Client: Which surface of the target does the binder cover?

Consultant: Mostly strands, including one near the N-terminus, and adjoining loops of a CS domain-containing protein from Cladocopium goreaui. The binder is a nanobody that engages them through CDR2 and CDR3.

Client: The target sequence is: MRTEVFVPITDDVQAKDVTVDIRRSHLSVRVKDQLPLEGQLWKDIRADESGWLIDKEANQRCIIVTLIKRDAGRL

The starting nanobody, numbered sequentially rather than by an antibody scheme, is: QVQLVESGGSLVQPGGSLRLSCAASGRAFSVASMGWFRQAPGKEREFVAAIVLSVGFTNYADSAKGRFTLSRDNTKNTVYLQMNSLKPDDTAVYYCAAIRYAVIVRDEEFYDYWGQGTQVTVSS

Modelled complex:
Amino acid sequence: MRTEVFVPITDDVQAKDVTVDIRRSHLSVRVKDQLPLEGQLWKDIRADESGWLIDKEANQRCIIVTLIKRDAGRL
Amino acid sequence: QVQLVESGGSLVQPGGSLRLSCAASGRAFSVASMGWFRQAPGKEREFVAAIVLSVGFTNYADSAKGRFTLSRDNTKNTVYLQMNSLKPDDTAVYYCAAIRYAVIVRDEEFYDYWGQGTQVTVSS
Repeated sequence: MRTEVFVPITDDVQAKDVTVDIRRSHLSVRVKDQLPLEGQLWKDIRADESGWLIDKEANQRCIIVTLIKRDAGRL
Repeated sequence: QVQLVESGGSLVQPGGSLRLSCAASGRAFSVASMGWFRQAPGKEREFVAAIVLSVGFTNYADSAKGRFTLSRDNTKNTVYLQMNSLKPDDTAVYYCAAIRYAVIVRDEEFYDYWGQGTQVTVSS
């Protein structure tokens, strides 16, 4: 099961300005010298299957982080 | 600790309008995004809309687009959901929810704080 997190950004932000650290139970998103998202996740995720990109959502440029949830039944 | 209190739920006829409010209190300064979920009888709770408070970026579920408008009043730590053209399918308990990050997420599991809900009934 997957979910998406949308981090709104200004038009001048490029992929080189973004650092996304996706771990089993932690996510951080850094944009230049700002840290708009940093914290523990409610559920564990599969970091090696998760990723991010920059695109528009509802006509707003965003960092779109796709998280693949770790499911206890997915043994 | 943050408390969320919804208000404005009521019985309305199809085609009618309602405005829901959600006020954040306690450590309200730590809330960066707020949103609305709803749960109809026998269904799972579903995302309706959310807003990033600092910049006003809003995102809507397909069922809400064009009919619902989410707005904010940061001086009152309050968000408003204006619901127009209401249909019987909109009948649900509406829950306010909040996150400490300036992001939009539709998955309820990411929301840190929840209100007790307000009932909206659209009766033909």

Consultant: Every structure and effect on binding here is a computational prediction, not a measurement.

Client: If I introduce p.Tyr101Phe + p.Val103Ile into CDR3, does predicted binding go down?

Consultant: No, it goes up, making this candidate the running best. Phe101 gives up tyrosine's hydrogen bond to the target's Glu38 backbone but still rests against Leu37 and Glu38. The larger Ile103 keeps target Val5 and Leu37, and binder Phe110 gains Val5. Fuller hydrophobic packing may outweigh the lost bond.

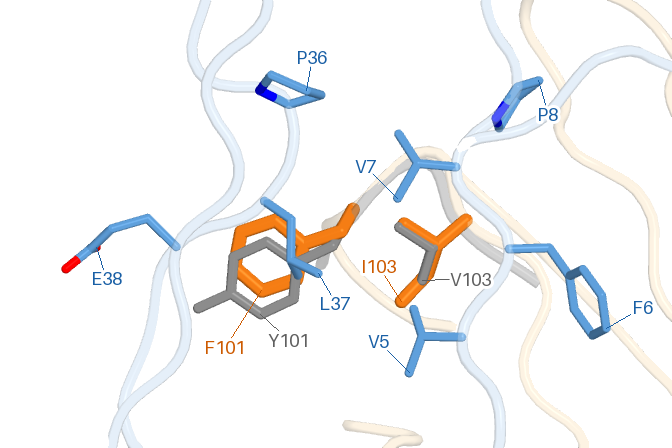
p.Tyr101Phe + p.Val103Ile near target Val5, Leu37 and Glu38, with old side chains gray, new ones orange and target residues blue. Dashes in these pictures mark polar contacts in a single prediction; the description keeps to bonds found in a majority of the models.

Client: Is p.Ile103Leu + p.Asp107Gly predicted to bind more strongly than the running best, or more weakly?

Consultant: Far more weakly. Leu103 adds target Val7, but Gly107 trades a salt bridge with target Lys69 for a backbone hydrogen bond to Thr3. Binder Glu109 also loses its bridge to Lys43, so missing charge pairs may contribute.

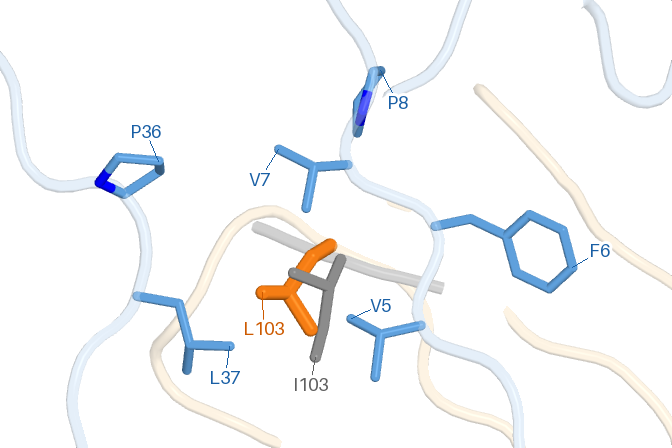
p.Ile103Leu beside target Val5, Val7 and Leu37.

Client: Does p.Asp107Glu + p.Glu109Gly strengthen predicted binding?

Consultant: Yes, and both edits carry forward. Gly109 surrenders salt bridges to target Lys43 and Lys69. The longer Glu107 keeps its own bridge to Lys69 and reaches target Trp42, packing and hydrogen bonding there. One well-placed acid may be enough.

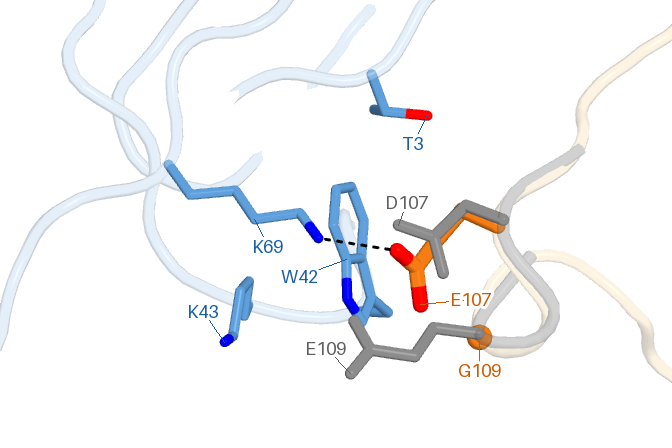
p.Asp107Glu + p.Glu109Gly near target Trp42, Lys43 and Lys69.

Client: I need at least the running best's predicted binding. Does p.Phe101Leu + p.Ile104Arg clear that bar?

Consultant: No, it falls far short, with no reliable pose to interpret. In the running best, Phe101 covers target Leu37 and Glu38, while Ile104 lies against target Phe6 and pairs with its backbone. A charged arginine may suit that hydrophobic spot poorly.

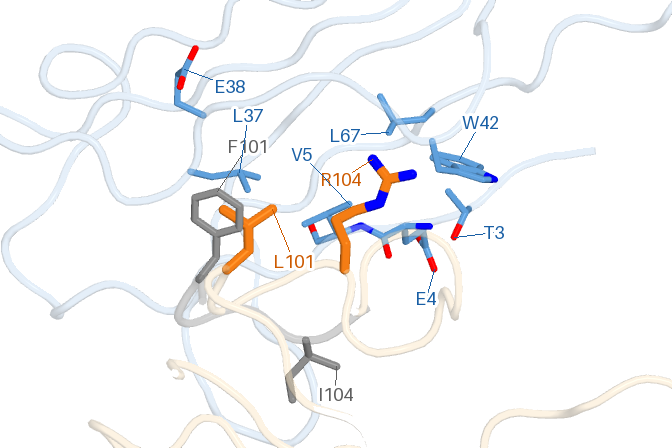
p.Phe101Leu + p.Ile104Arg laid onto the earlier design's pose, near target Val5, Leu37 and Glu38.

Client: With p.Ile103Pro + p.Gly109Glu, does modelled binding drop?

Consultant: Yes, sharply, and the binder's placement is uncertain. Glu109 restores a starting residue, so I suspect proline, which replaces isoleucine's packing on target Val5, Val7 and Leu37 and could distort the neighboring backbone pairing.

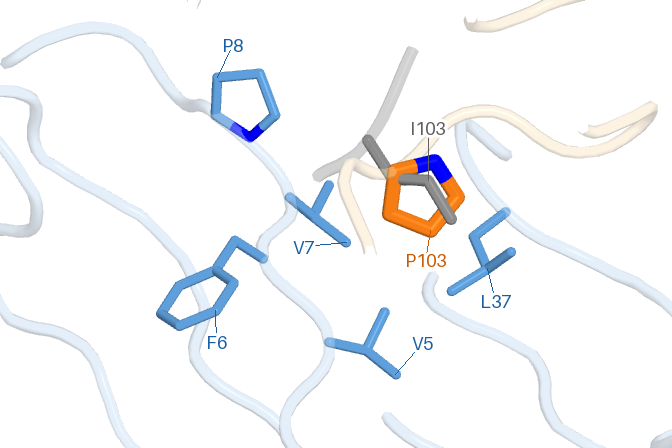
p.Ile103Pro beside target Val5, Val7 and Leu37.

Client: Which describes p.Phe57Ser + p.Ile103Val, a stronger predicted binder or a weaker one?

Consultant: A weaker one. Val103 keeps isoleucine's partners. In CDR2, Phe57 spans target Pro8, Glu57, Gln60 and Cys62, whereas little Ser57 holds only Gln60, albeit with a hydrogen bond. Binder Val52 loses Pro8 too, suggesting this patch needs bulk.

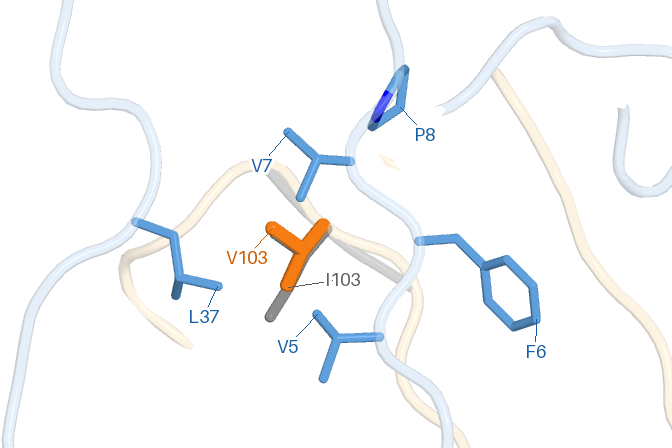
p.Ile103Val beside target Val5, Val7 and Leu37.

Client: Is p.Phe101His + p.Phe110Pro expected to strengthen binding?

Consultant: No, it weakens it. The more polar His101 keeps target Leu37 but loses Glu38. Pro110 retains only Trp42 from phenylalanine's hydrophobic patch of target Val5, Leu41 and Trp42. New contacts from binder Phe57 and Val105 apparently don't compensate.

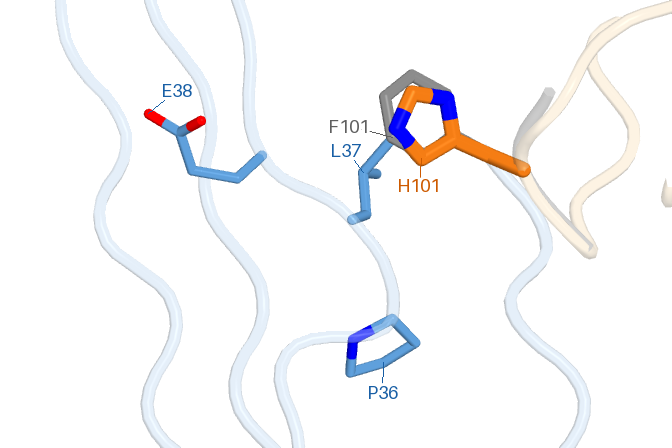
p.Phe101His near target Pro36, Leu37 and Glu38.

Client: Does p.Glu107Asp + p.Gly109Asp at least match the running best in the predictions?

Consultant: No, it falls short. The shorter Asp107 still bridges to target Lys69 but swaps Trp42 for Thr3. Asp109 leans on Trp42 without forming a salt bridge. Reach may matter more than extra charge.

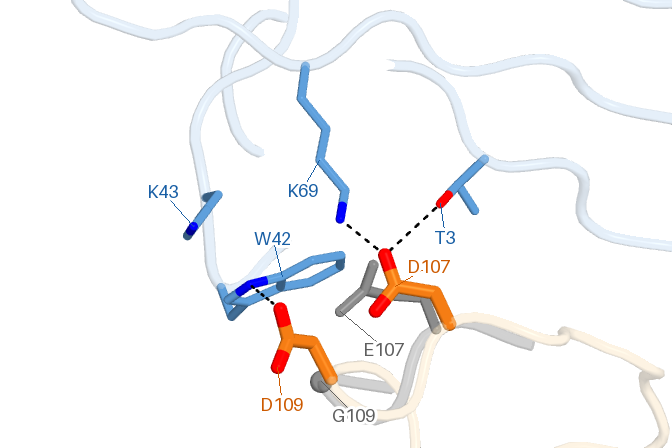
p.Glu107Asp + p.Gly109Asp near target Thr3, Trp42 and Lys69.

Client: If I introduce p.Phe57Met + p.Phe101Pro, does computed binding go down?

Consultant: Yes, steeply. Met57 keeps target Pro8, Gln60 and Cys62, exchanging Glu57 for Phe6. Pro101 only grazes target Pro36 and Leu37, so losing the aromatic ring's coverage seems the likelier cause.

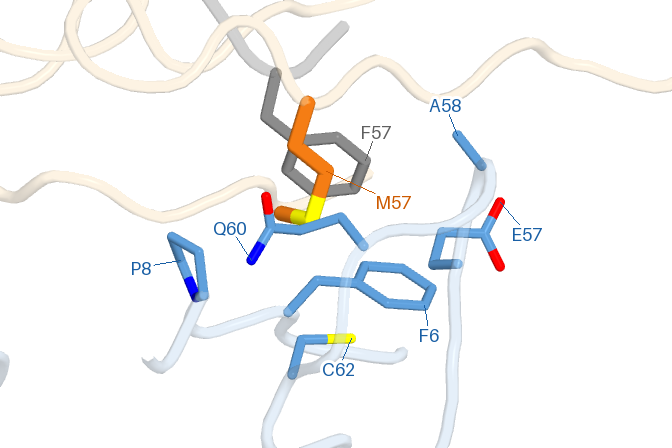
p.Phe57Met near target Phe6, Pro8, Gln60 and Cys62.

Client: Is p.Phe57Leu + p.Ala102Ile modelled as stronger or weaker?

Consultant: Weaker. Ile102 reaches target Pro8, which alanine merely brushes, but Leu57 retains only Gln60, and binder Phe101 slips off Glu38. Hydrophobicity alone seems insufficient at binder position 57.

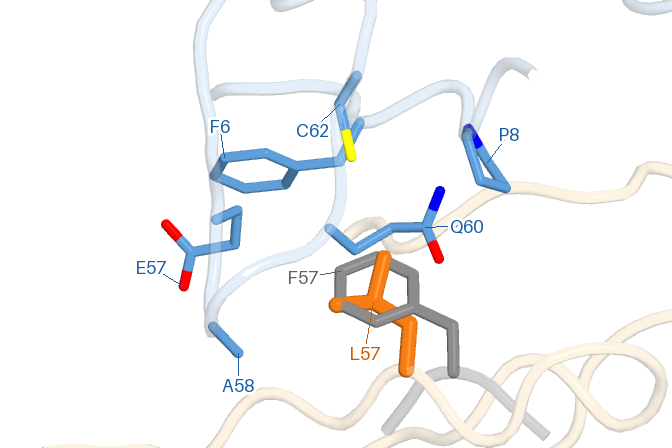
p.Phe57Leu near target Pro8, Gln60 and Cys62.

Client: Does p.Phe57Met + p.Ala102Pro strengthen binding in the predictions?

Consultant: Yes, and this candidate becomes the running best. Flexible Met57 keeps all of phenylalanine's partners, while Pro102 settles against target Pro36 and may stiffen CDR3. Binder Asn59 loses its hydrogen bond to target Glu57, and Ile103 loses Val7. Neither edit can take sole credit.

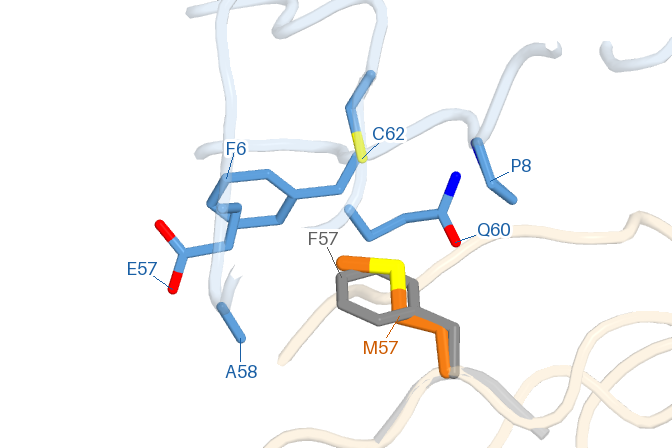
p.Phe57Met near target Pro8, Glu57, Gln60 and Cys62.

Client: Is p.Ile103Leu + p.Phe110Arg expected to hold that level?

Consultant: No, it falls well below, and no trustworthy pose emerges. Arginine brings charge where Phe110 meets target Val5, Leu41 and Trp42, a plausible mismatch. But Leu103 features in an earlier large drop, so it may contribute.

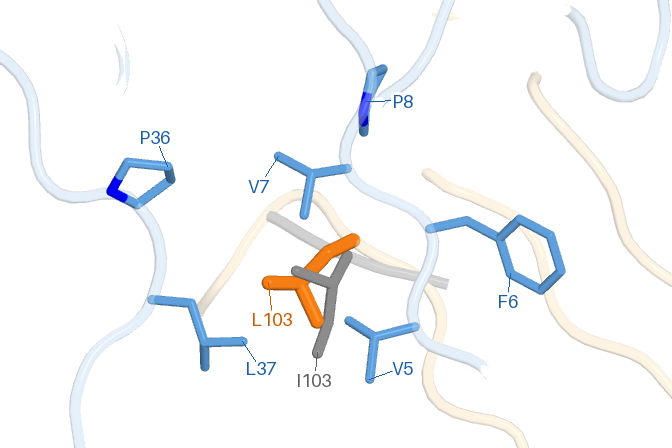
p.Ile103Leu beside target Val5 and Leu37.

Client: Does predicted binding decline with p.Glu107Thr + p.Gly109Tyr?

Consultant: Yes, greatly. Short, neutral Thr107 loses target Lys69 and Trp42 and scarcely reaches Thr3. Tyr109 lies against Trp42 but cannot replace the salt bridge, again suggesting the acid matters.

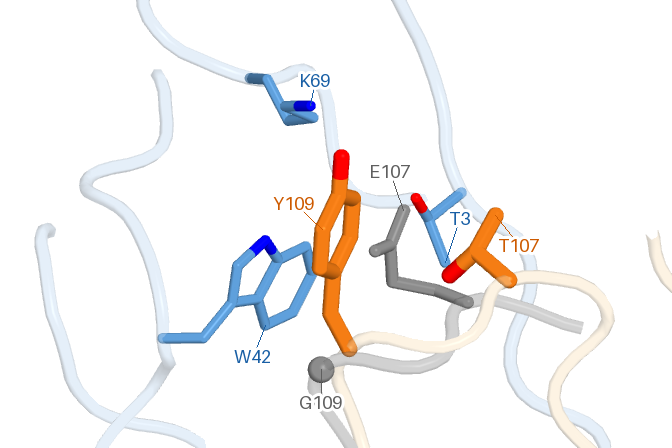
p.Glu107Thr + p.Gly109Tyr near target Thr3, Trp42 and Lys69.

Client: Would p.Pro102Met + p.Phe110Ser be a stronger or weaker predicted binder?

Consultant: Much weaker, with no dependable pose. The edits remove the proline resting on target Pro36 and the ring covering Val5, Leu41 and Trp42. Serine is probably too small and polar for that patch.

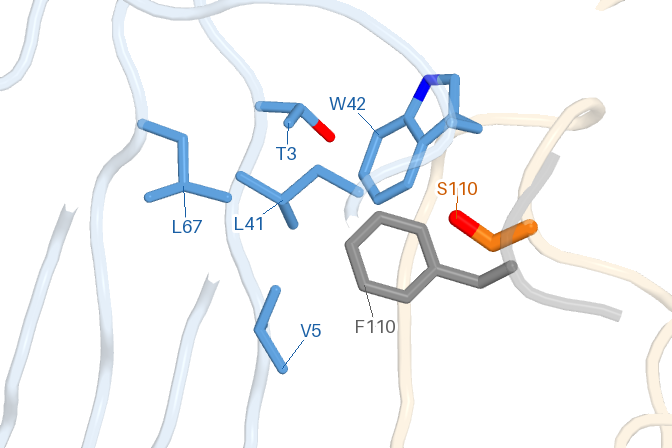
p.Phe110Ser near target Val5, Leu41 and Trp42.

Client: Does p.Phe101Gln + p.Val105Leu improve modelled binding?

Consultant: No, it gets much weaker. Leu105 makes firmer contact with target Val5 than valine does, but polar Gln101 leaves Leu37 and Glu38 and only skims Pro36. Binder Pro102 and Ile103 lose Pro36 and Val5 respectively, so the ring may support its neighbors.

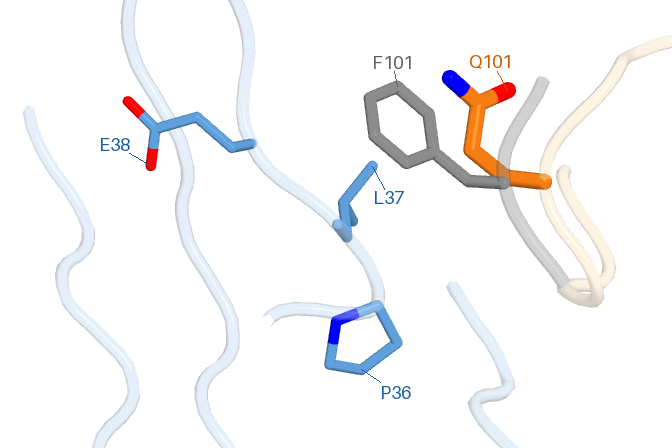
p.Phe101Gln near target Pro36, Leu37 and Glu38.

Client: Does p.Val105Thr + p.Phe110Leu meet the running best's predicted standard?

Consultant: No, it misses by a wide margin. Thr105, like valine, hardly engages the target. Leu110 loses target Trp42 and just brushes Val5 and Leu41. Binder Glu107 also leaves Trp42, despite gaining hydrogen bonds elsewhere. Leucine apparently cannot fill in for the ring.

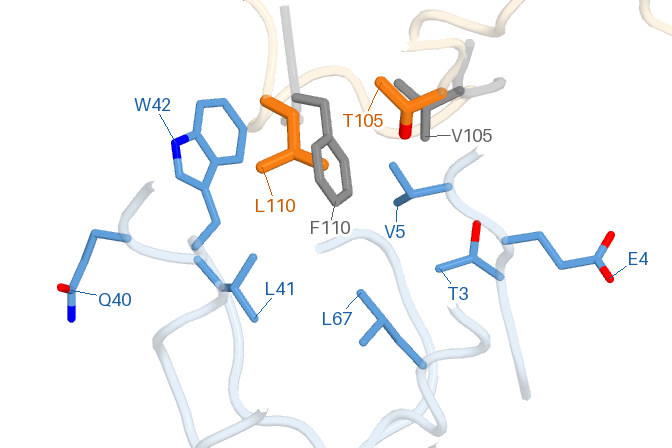
p.Val105Thr + p.Phe110Leu near target Val5, Leu41 and Trp42.

Client: Which design is best overall?

Consultant: The one carrying p.Phe57Met + p.Tyr101Phe + p.Ala102Pro + p.Val103Ile + p.Asp107Glu + p.Glu109Gly. It has a confidently modelled interface and is predicted to bind far better than the start: QVQLVESGGSLVQPGGSLRLSCAASGRAFSVASMGWFRQAPGKEREFVAAIVLSVGMTNYADSAKGRFTLSRDNTKNTVYLQMNSLKPDDTAVYYCAAIRFPIIVREEGFYDYWGQGTQVTVSS

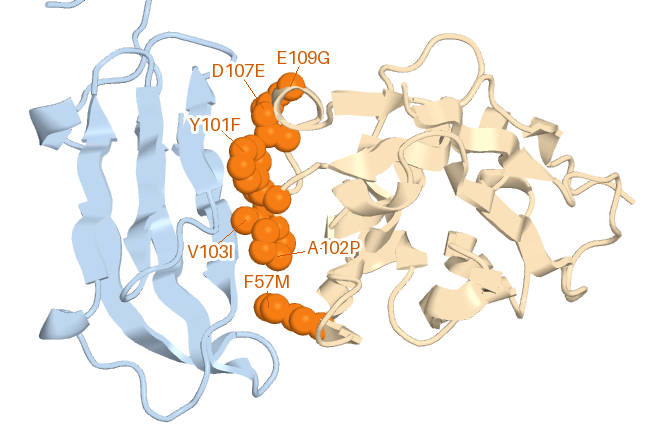
The final complex, with the target pale blue, the binder pale orange and side chains that differ from the start as orange spheres.

Client: So what does this target want from a binder?

Consultant: The predictions favor hydrophobic packing along CDR3: Phe101 over target Pro36, Leu37 and Glu38, Pro102 on Pro36, Ile103 on Val5 and Leu37, Ile104 paired with Phe6, and Phe110 across Val5, Leu41 and Trp42. They also favor a long acid, Glu107, reaching target Lys69 and Trp42, with glycine at binder position 109. In CDR2, methionine or phenylalanine at 57 spans target Pro8, Gln60 and Cys62.

They disfavor replacing the rings at binder positions 101 and 110 with smaller or polar side chains, removing the charge at 107, serine or leucine at 57, leucine or proline at 103, and arginine at 104 or 110. Because the edits come in pairs, each single-position preference remains an inference.